# Mutating a Minibinder Against an Mrr Restriction Endonuclease Domain

Let us begin with a cysteine. It sits on a strand of our target, a type IV Mrr domain-containing restriction endonuclease from Methylococcales, with hydrophobic side chains on one hand and charged ones on the other. Facing it was a 66-residue minibinder with two helices.

The target: MRPSAVRLFRECGIDVHEVYQNINVKRDGEGLELDLLVVNEKDAVAIECKNNLSIDDVNEHLARLDKIKRLMPRYKDNRILGAVAGMIIPDNVATYAIRKGLYVIGQNGDHLELRNESVFVPNVW

The starting binder: QFSRRIRLLYREFRRALREVRRLLAGNPAKKERLSKRPFVRYVALYIRLVQEEEEEEEKEEEEEEQ

Backbone model:
Amino acid sequence: MRPSAVRLFRECGIDVHEVYQNINVKRDGEGLELDLLVVNEKDAVAIECKNNLSIDDVNEHLARLDKIKRLMPRYKDNRILGAVAGMIIPDNVATYAIRKGLYVIGQNGDHLELRNESVFVPNVW
Amino acid sequence: QFSRRIRLLYREFRRALREVRRLLAGNPAKKERLSKRPFVRYVALYIRLVQEEEEEEEKEEEEEEQ
């Protein structure tokens, strides 16, 4: 009865300590909404989730990543990493997101999988 | 062998997965505003389940090494 689980971030060297959902921050007239933030002592991974991921969604998430340390200074000393997750991810969108240094999380049946190759090096924000 | 915590988490995960399957069957490519909340929950629970299974494996290995 144990679920068959892919070790999503463990394979990337990221231990998961905390998972936060639906973060909303407002600071100095600016706002930031995050679907998920996965955190340990070193890293914070901001994950944007979409039912059908688009290029525009990726660009919007890149803009969010640029704001995280300013709007959430408690993570100033963390390595900020980015990810996008989609139920449907067109191949061109996945390629684009990978080129921008994002982890890309797709659905395969009942499992999530990383679409990034093992040589991938994430961008750090 | 399985902790009660993991069994409860797995039950929540299966519920979230059913909702995601329903969205997939209903054509998630539509631009109409289908909620992404079921998928967000599914991703979060998936990650937590992996974390809990790793912690249980570590405890079992420590107990067997005595």

The structures were computed, and each effect I describe is a model's prediction about the interface, never a measurement.

That cysteine was the target's C49. The binder's second helix covered it with F39, V40 and V43, paired K36 with the target's D35 and E48, and continued toward the target's R7 and R10. The first helix leaned on the target's M87 and D110. Every step was made on the best design so far, which I will call the current lead.

## Step 1: R48->Y

With R48->Y introduced, the predicted affinity fell. On the second helix, the arginine had rested against the target's V19, whereas tyrosine found no stable partner. Contacts with the target's P3 and R7 disappeared too. Perhaps a rigid ring could not settle where a flexible chain had.

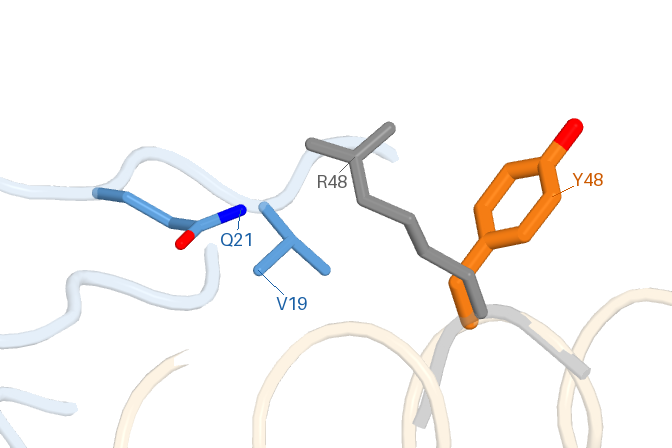
R48->Y beside target V19 and Q21, with the old side chain gray, the new one orange and target residues blue. Only one of the repeated predictions is pictured each time, with dashes for its possible hydrogen bonds; the discussion ignores those that don't recur across predictions.

## Step 2: R48->Q

For R48->Q, the direction of predicted binding was flat, and the starting design remained the lead. Glutamine kept the contact with target V19, while the binder's E58 gained a salt bridge to target R10. So the positive charge at position 48 seemed dispensable.

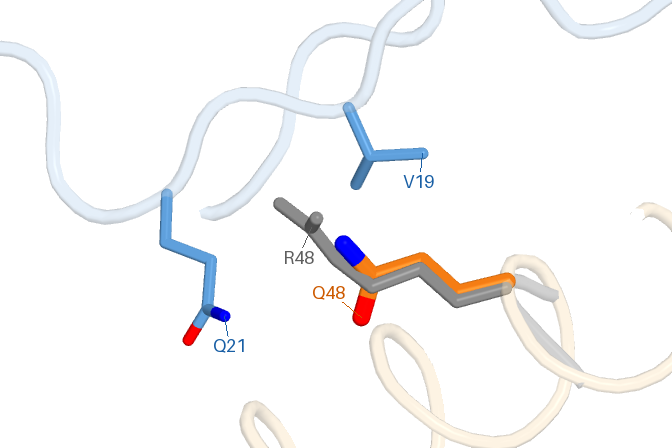
R48->Q with the target's V19 and Q21.

## Step 3: F13->L, K36->M, V50->T, E58->L

When these four mutations entered the current lead, modelled binding declined. Methionine 36 lay against the target's K50, N51 and M87, but gave up the lysine's salt bridges to D35 and E48. Threonine 50 moved from target R7 to A5, and neither new leucine held a contact. The lost charge pairing was a plausible cause, although it was not tested alone.

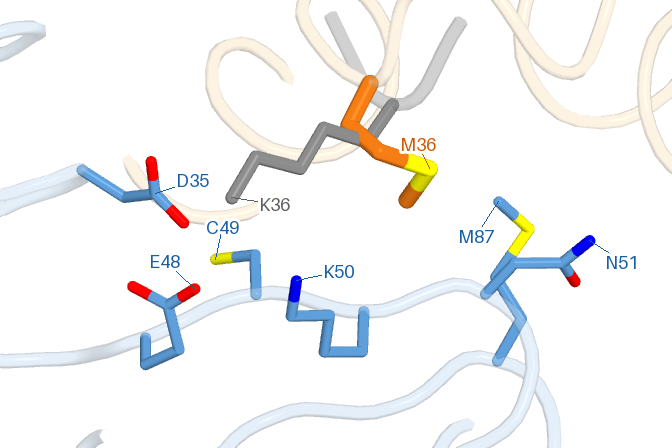
K36->M among target D35, E48, C49, K50, N51 and M87.

## Step 4: L17->I, F39->V, I47->Y, R48->L

With this set introduced, the predicted affinity fell steeply. The binder could no longer be placed reliably, so there were no new contacts to read. F39 had covered the target's C49, K50, A85, G86 and M87, and valine would fill far less of that space. Still, the other three positions had also touched the target, and any could have contributed.

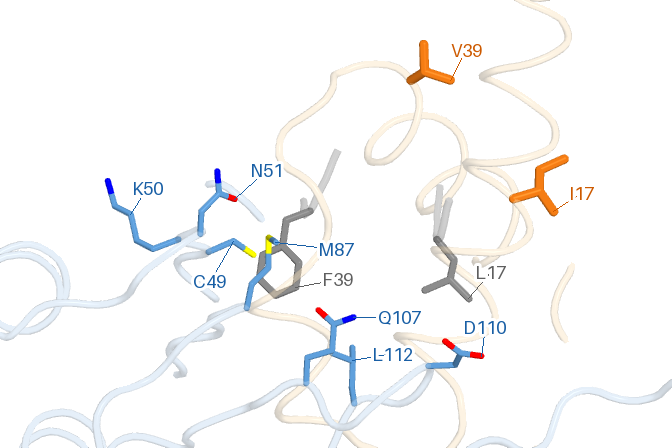
F39->V and L17->I laid onto the earlier pose, near target C49, M87 and D110.

## Step 5: R41->D

The verdict on R41->D was no real change in computed binding, so it was not kept. Arginine had only grazed the target's Q21, and aspartate formed a hydrogen bond to it. The pose also shifted, with the binder's I6 and Y10 meeting target residues 109 to 111 as L17 and R21 left target D110. Gains and losses may have cancelled.

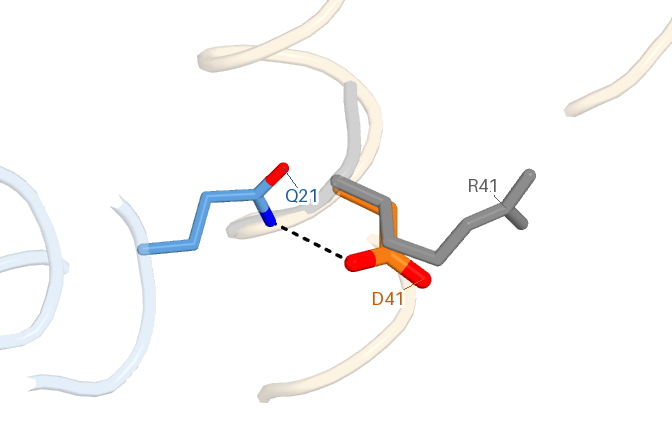
R41->D next to the target's Q21.

## Step 6: S35->T

When S35->T went into the current lead, predicted binding improved, and this became the new lead. Both serine and threonine made a backbone hydrogen bond to the target's N51. The difference appeared on the first helix, where I6 and Y10 settled on the target's G109 and D110 loop, replacing L17 and R21. The added methyl may have favored that seating, but a similar rearrangement had brought no benefit in step 5, so the contacts did not fully explain the gain.

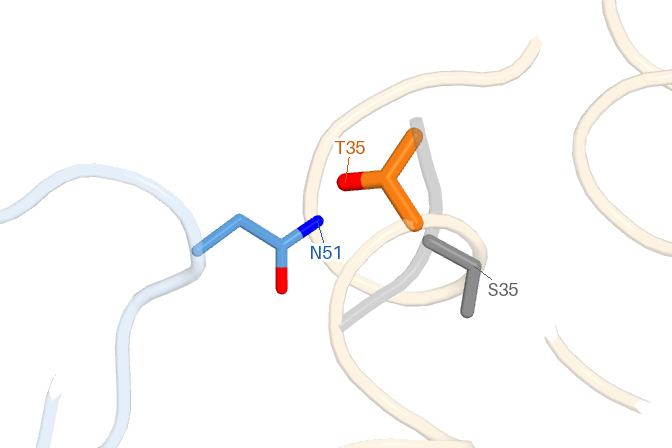
S35->T beside the target's N51.

## Step 7: E32->D

With E32->D introduced, the expected affinity held steady, and the lead stayed as it was. The shorter acid lost its salt bridge to the target's K50, but also no longer sat close to the like charge of target D57. Those effects may have offset each other.

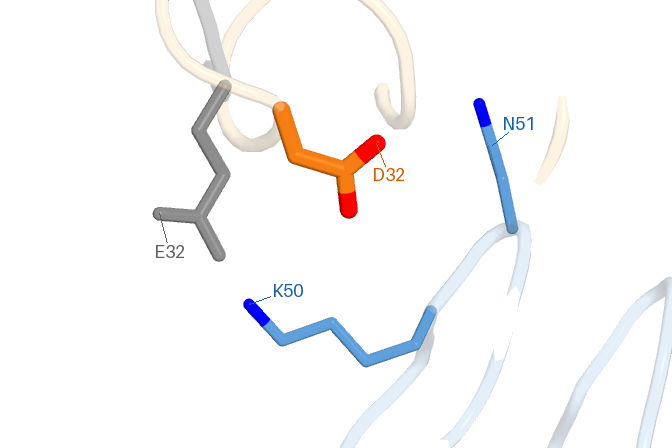
E32->D with target K50 and N51.

## Step 8: E61->R

For E61->R, predicted binding moved in neither direction, and the mutation was left behind. Neither side chain, far along the second helix, engaged the target consistently, which probably explains why a charge reversal mattered so little.

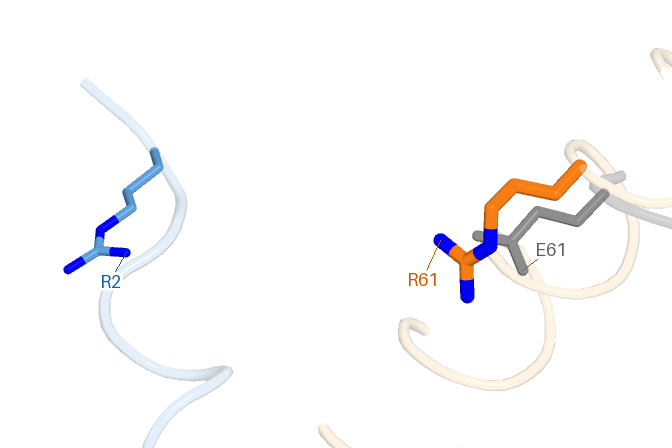
E61->R and the target's R2.

## Step 9: F13->L, K36->R, Y46->F, E57->L

When this group was introduced into the current lead, computed binding declined. Arginine 36 preserved the salt bridges to target D35 and E48. Phenylalanine 46, lacking a hydroxyl, lost the hydrogen bond to the backbone of target L112 and the contact with V6. Leucine 13 let go of target M87, leucine 57 held nothing, and I6 and Y10 left their loop. No single loss could be assigned the blame.

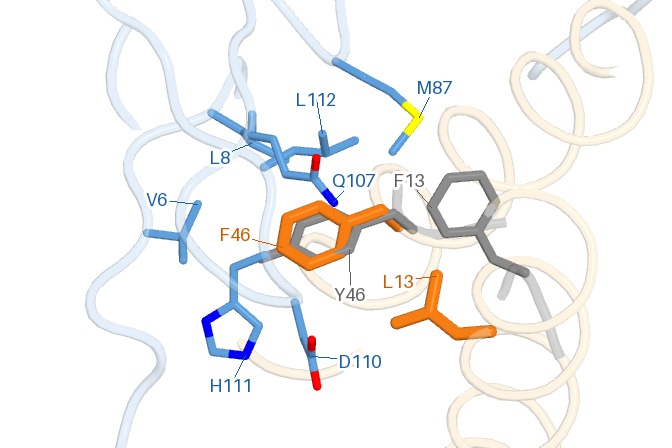
Y46->F and F13->L near target V6, M87, H111 and L112.

## Step 10: F39->Y

With F39->Y introduced, the predicted affinity dropped. The new hydroxyl brought hydrogen bonds to the backbone of target G86 and M87, yet the ring lost A85, and the binder's I6 and Y10 came off the target's loop. Burying a polar group means stripping away its water, and I would infer that the new bonds did not repay that cost and the disturbed fit.

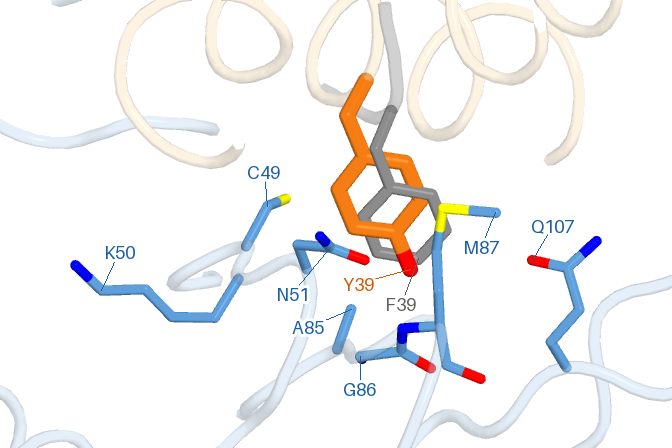
F39->Y among target C49, A85, G86 and M87.

## Step 11: E64->L

For E64->L, the direction of modelled binding was sharply downward. Neither residue, near the binder's end, had a lasting contact with the target. The first helix returned to using L17 and R21 on target D110, but nothing local explained that change or so large a loss.

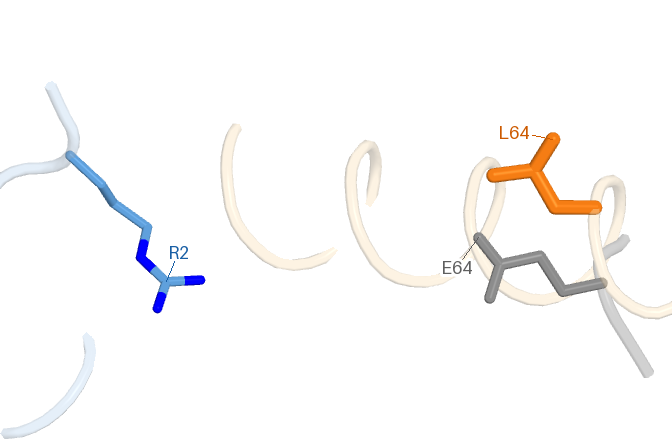
E64->L and the target's R2.

## Step 12: V40->I

When V40->I entered the current lead, predicted binding held steady, and valine was retained. Isoleucine sat against the same target residues, D35, L36 and C49. There was apparently room for an extra carbon, but no reward for it.

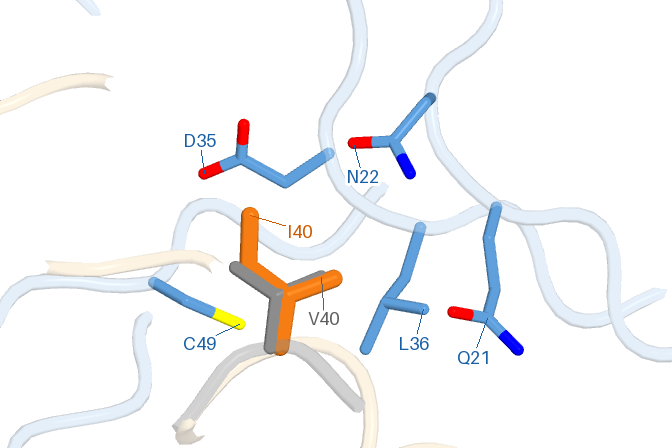
V40->I facing target D35, L36 and C49.

## Step 13: F39->H, V50->A, E53->Q, E54->R

With these four introduced, the expected affinity fell a long way, and no trustworthy pose emerged. Histidine put a smaller, polar ring where F39 had covered target C49, while arginine put a positive charge where E54 had met target R10. Positions 50 and 53 had only brushed the target. The first two changes were the likelier culprits, though neither was isolated.

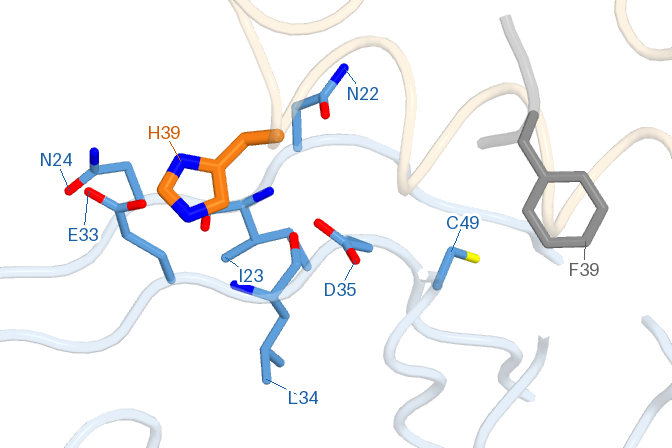
F39->H laid onto the earlier pose, with target L34, D35 and C49.

## Step 14: F2->Y, I6->V, Y46->N, E54->V

For this combination, predicted binding went down. Asparagine 46 still touched target L112, but lost the backbone hydrogen bond and the contacts with V6 and H111. Tyrosine 2 left target A5, valine 6 lost D110, and valine 54 stayed against R10. The pose shifted, possibly because smaller side chains left several parts of the interface underfilled.

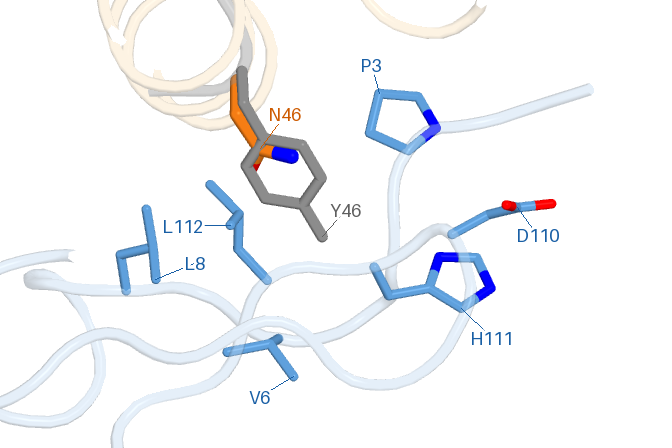
Y46->N near target V6, H111 and L112.

## Step 15: E32->D, K36->R, P38->A, Y46->H

When these four were introduced into the current lead, predicted binding improved, and all were carried forward. Aspartate 32 now hydrogen-bonded to the target's N51. Arginine 36 kept the salt bridges to target D35 and E48, lay against C49 and K50, and added hydrogen bonds involving the backbone at C49 and N51. Histidine 46 preserved the bond to the backbone of target L112. Alanine 38 made no lasting contact, but replacing proline may have steadied the helix.

Remember that E32->D had been neutral alone and K36->R had appeared in a losing group. The credit therefore belonged to the combination.

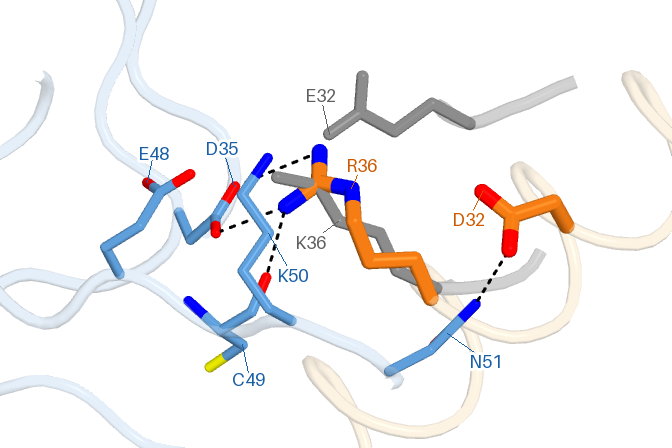
K36->R and E32->D with target D35, E48, C49, K50 and N51.

## Step 16: R41->P

With R41->P introduced, the computed affinity fell sharply. Proline skimmed target Q21 much as arginine had, but the pose shifted, and the binder's I6 and Y10 lost their hold. Since aspartate had been tolerated here, the likely trouble was the backbone: proline cannot donate the hydrogen bond that a helix needs.

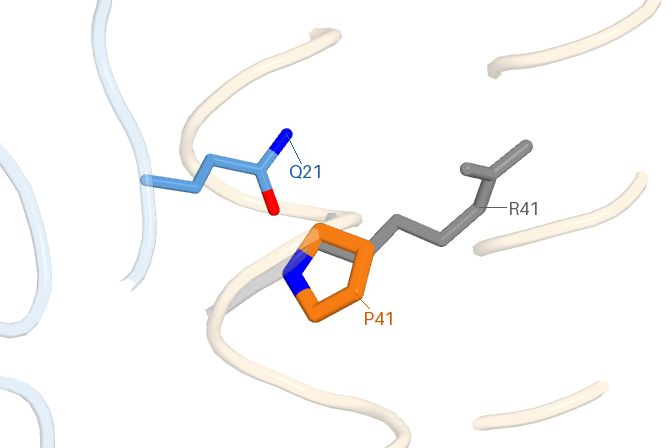
R41->P beside the target's Q21.

## Step 17: F13->Y, Q51->H, E54->D, E58->K

The net direction of predicted binding for these four was level, and none was adopted. Tyrosine 13 traded packing on target M87 for a hydrogen bond to Q107. Histidine 51 reproduced glutamine's bond to the backbone of target V16. Aspartate 54 kept a salt bridge to target R10 but not R7, and lysine 58 lost its link to R10. Conserving much of the polar chemistry may have been enough.

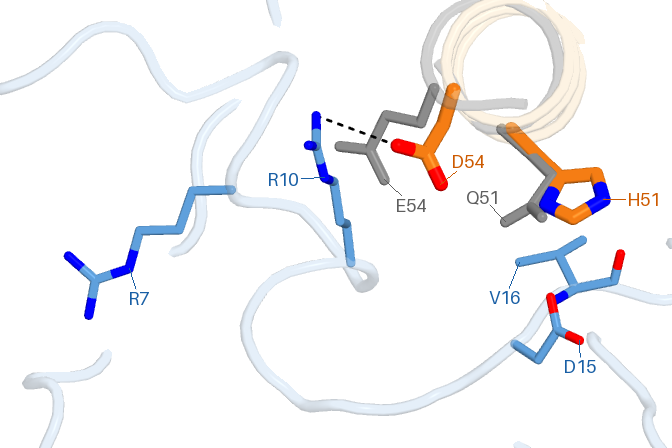
E54->D and Q51->H near target R7, R10, D15 and V16.

## Step 18: D32->E, I47->F, Q51->Y, E58->Q

When this set entered the current lead, modelled binding declined. Phenylalanine 47 reached further into the hydrophobic patch, adding the target's L8, F9, I47 and I105, and glutamate 32 kept its bonds to target N51. However, tyrosine 51 lost the backbone hydrogen bond to target V16, glutamine 58 lost R10, and the binder's H46 lost its bond to L112. The broader packing apparently did not make up for the rest.

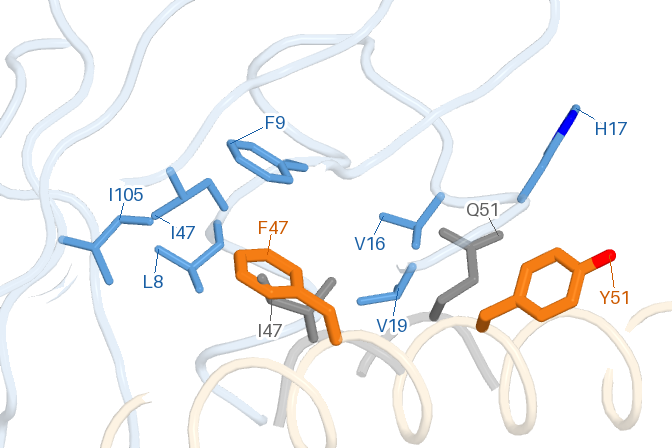
I47->F and Q51->Y among target L8, F9, V16, H17, I47 and I105.

## Step 19: F13->L, L45->T, E54->I, E65->P

With these mutations introduced, the predicted affinity fell steeply. Isoleucine 54 still touched target R10 but could not form salt bridges to it or to R7. Leucine 13 lost target M87, and I6 and Y10 again left their loop. Positions 45 and 65 had no stable contacts before or after, though threonine and proline may have weakened the helix. These causes could not be separated.

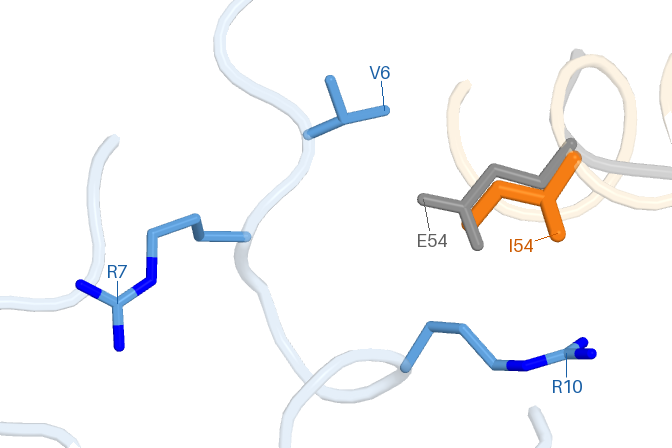
E54->I with target V6, R7 and R10.

## The resulting design

The best design overall came from step 15 and carried E32->D, S35->T, K36->R, P38->A and Y46->H. It was predicted to bind far better than the starting design, with a confidently modelled interface.

Its sequence: QFSRRIRLLYREFRRALREVRRLLAGNPAKKDRLTRRAFVRYVALHIRLVQEEEEEEEKEEEEEEQ

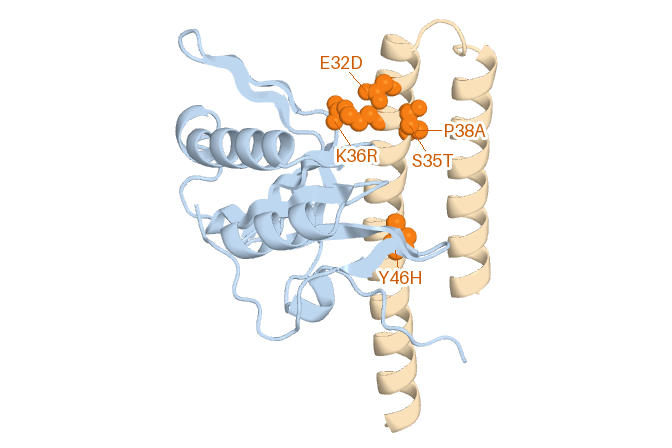
The final complex, with the target pale blue, the binder pale orange and the side chains that differ from the start as orange spheres.

## What this target wants

The predictions favored a hydrophobic center on the second helix: phenylalanine at binder position 39 over the target's C49, A85, G86 and M87, with aliphatic residues at 40 and 43 against target L36 and C49, and at 47 against V16.

Around that center, they favored matched polar groups. These were threonine at 35, a positive side chain at 36 for target D35 and E48, and an acid at 54 for target R7 and R10. Positions 46 and 51 did best with side chains able to hydrogen-bond to the backbone of target L112 and V16, respectively. On the first helix, the best design placed I6 and Y10 on the target's loop and strand at 109 to 111, with F13 on M87.

The things to avoid, by these predictions, were tyrosine at 39 or 48, proline at 41 and, for unclear reasons, leucine at 64. Removing the charge at 36 or the acid at 54 also looked risky, although that evidence came only from grouped mutations. And an added hydrogen bond or a broader contact was no guarantee of stronger predicted binding when other parts of the interface gave way.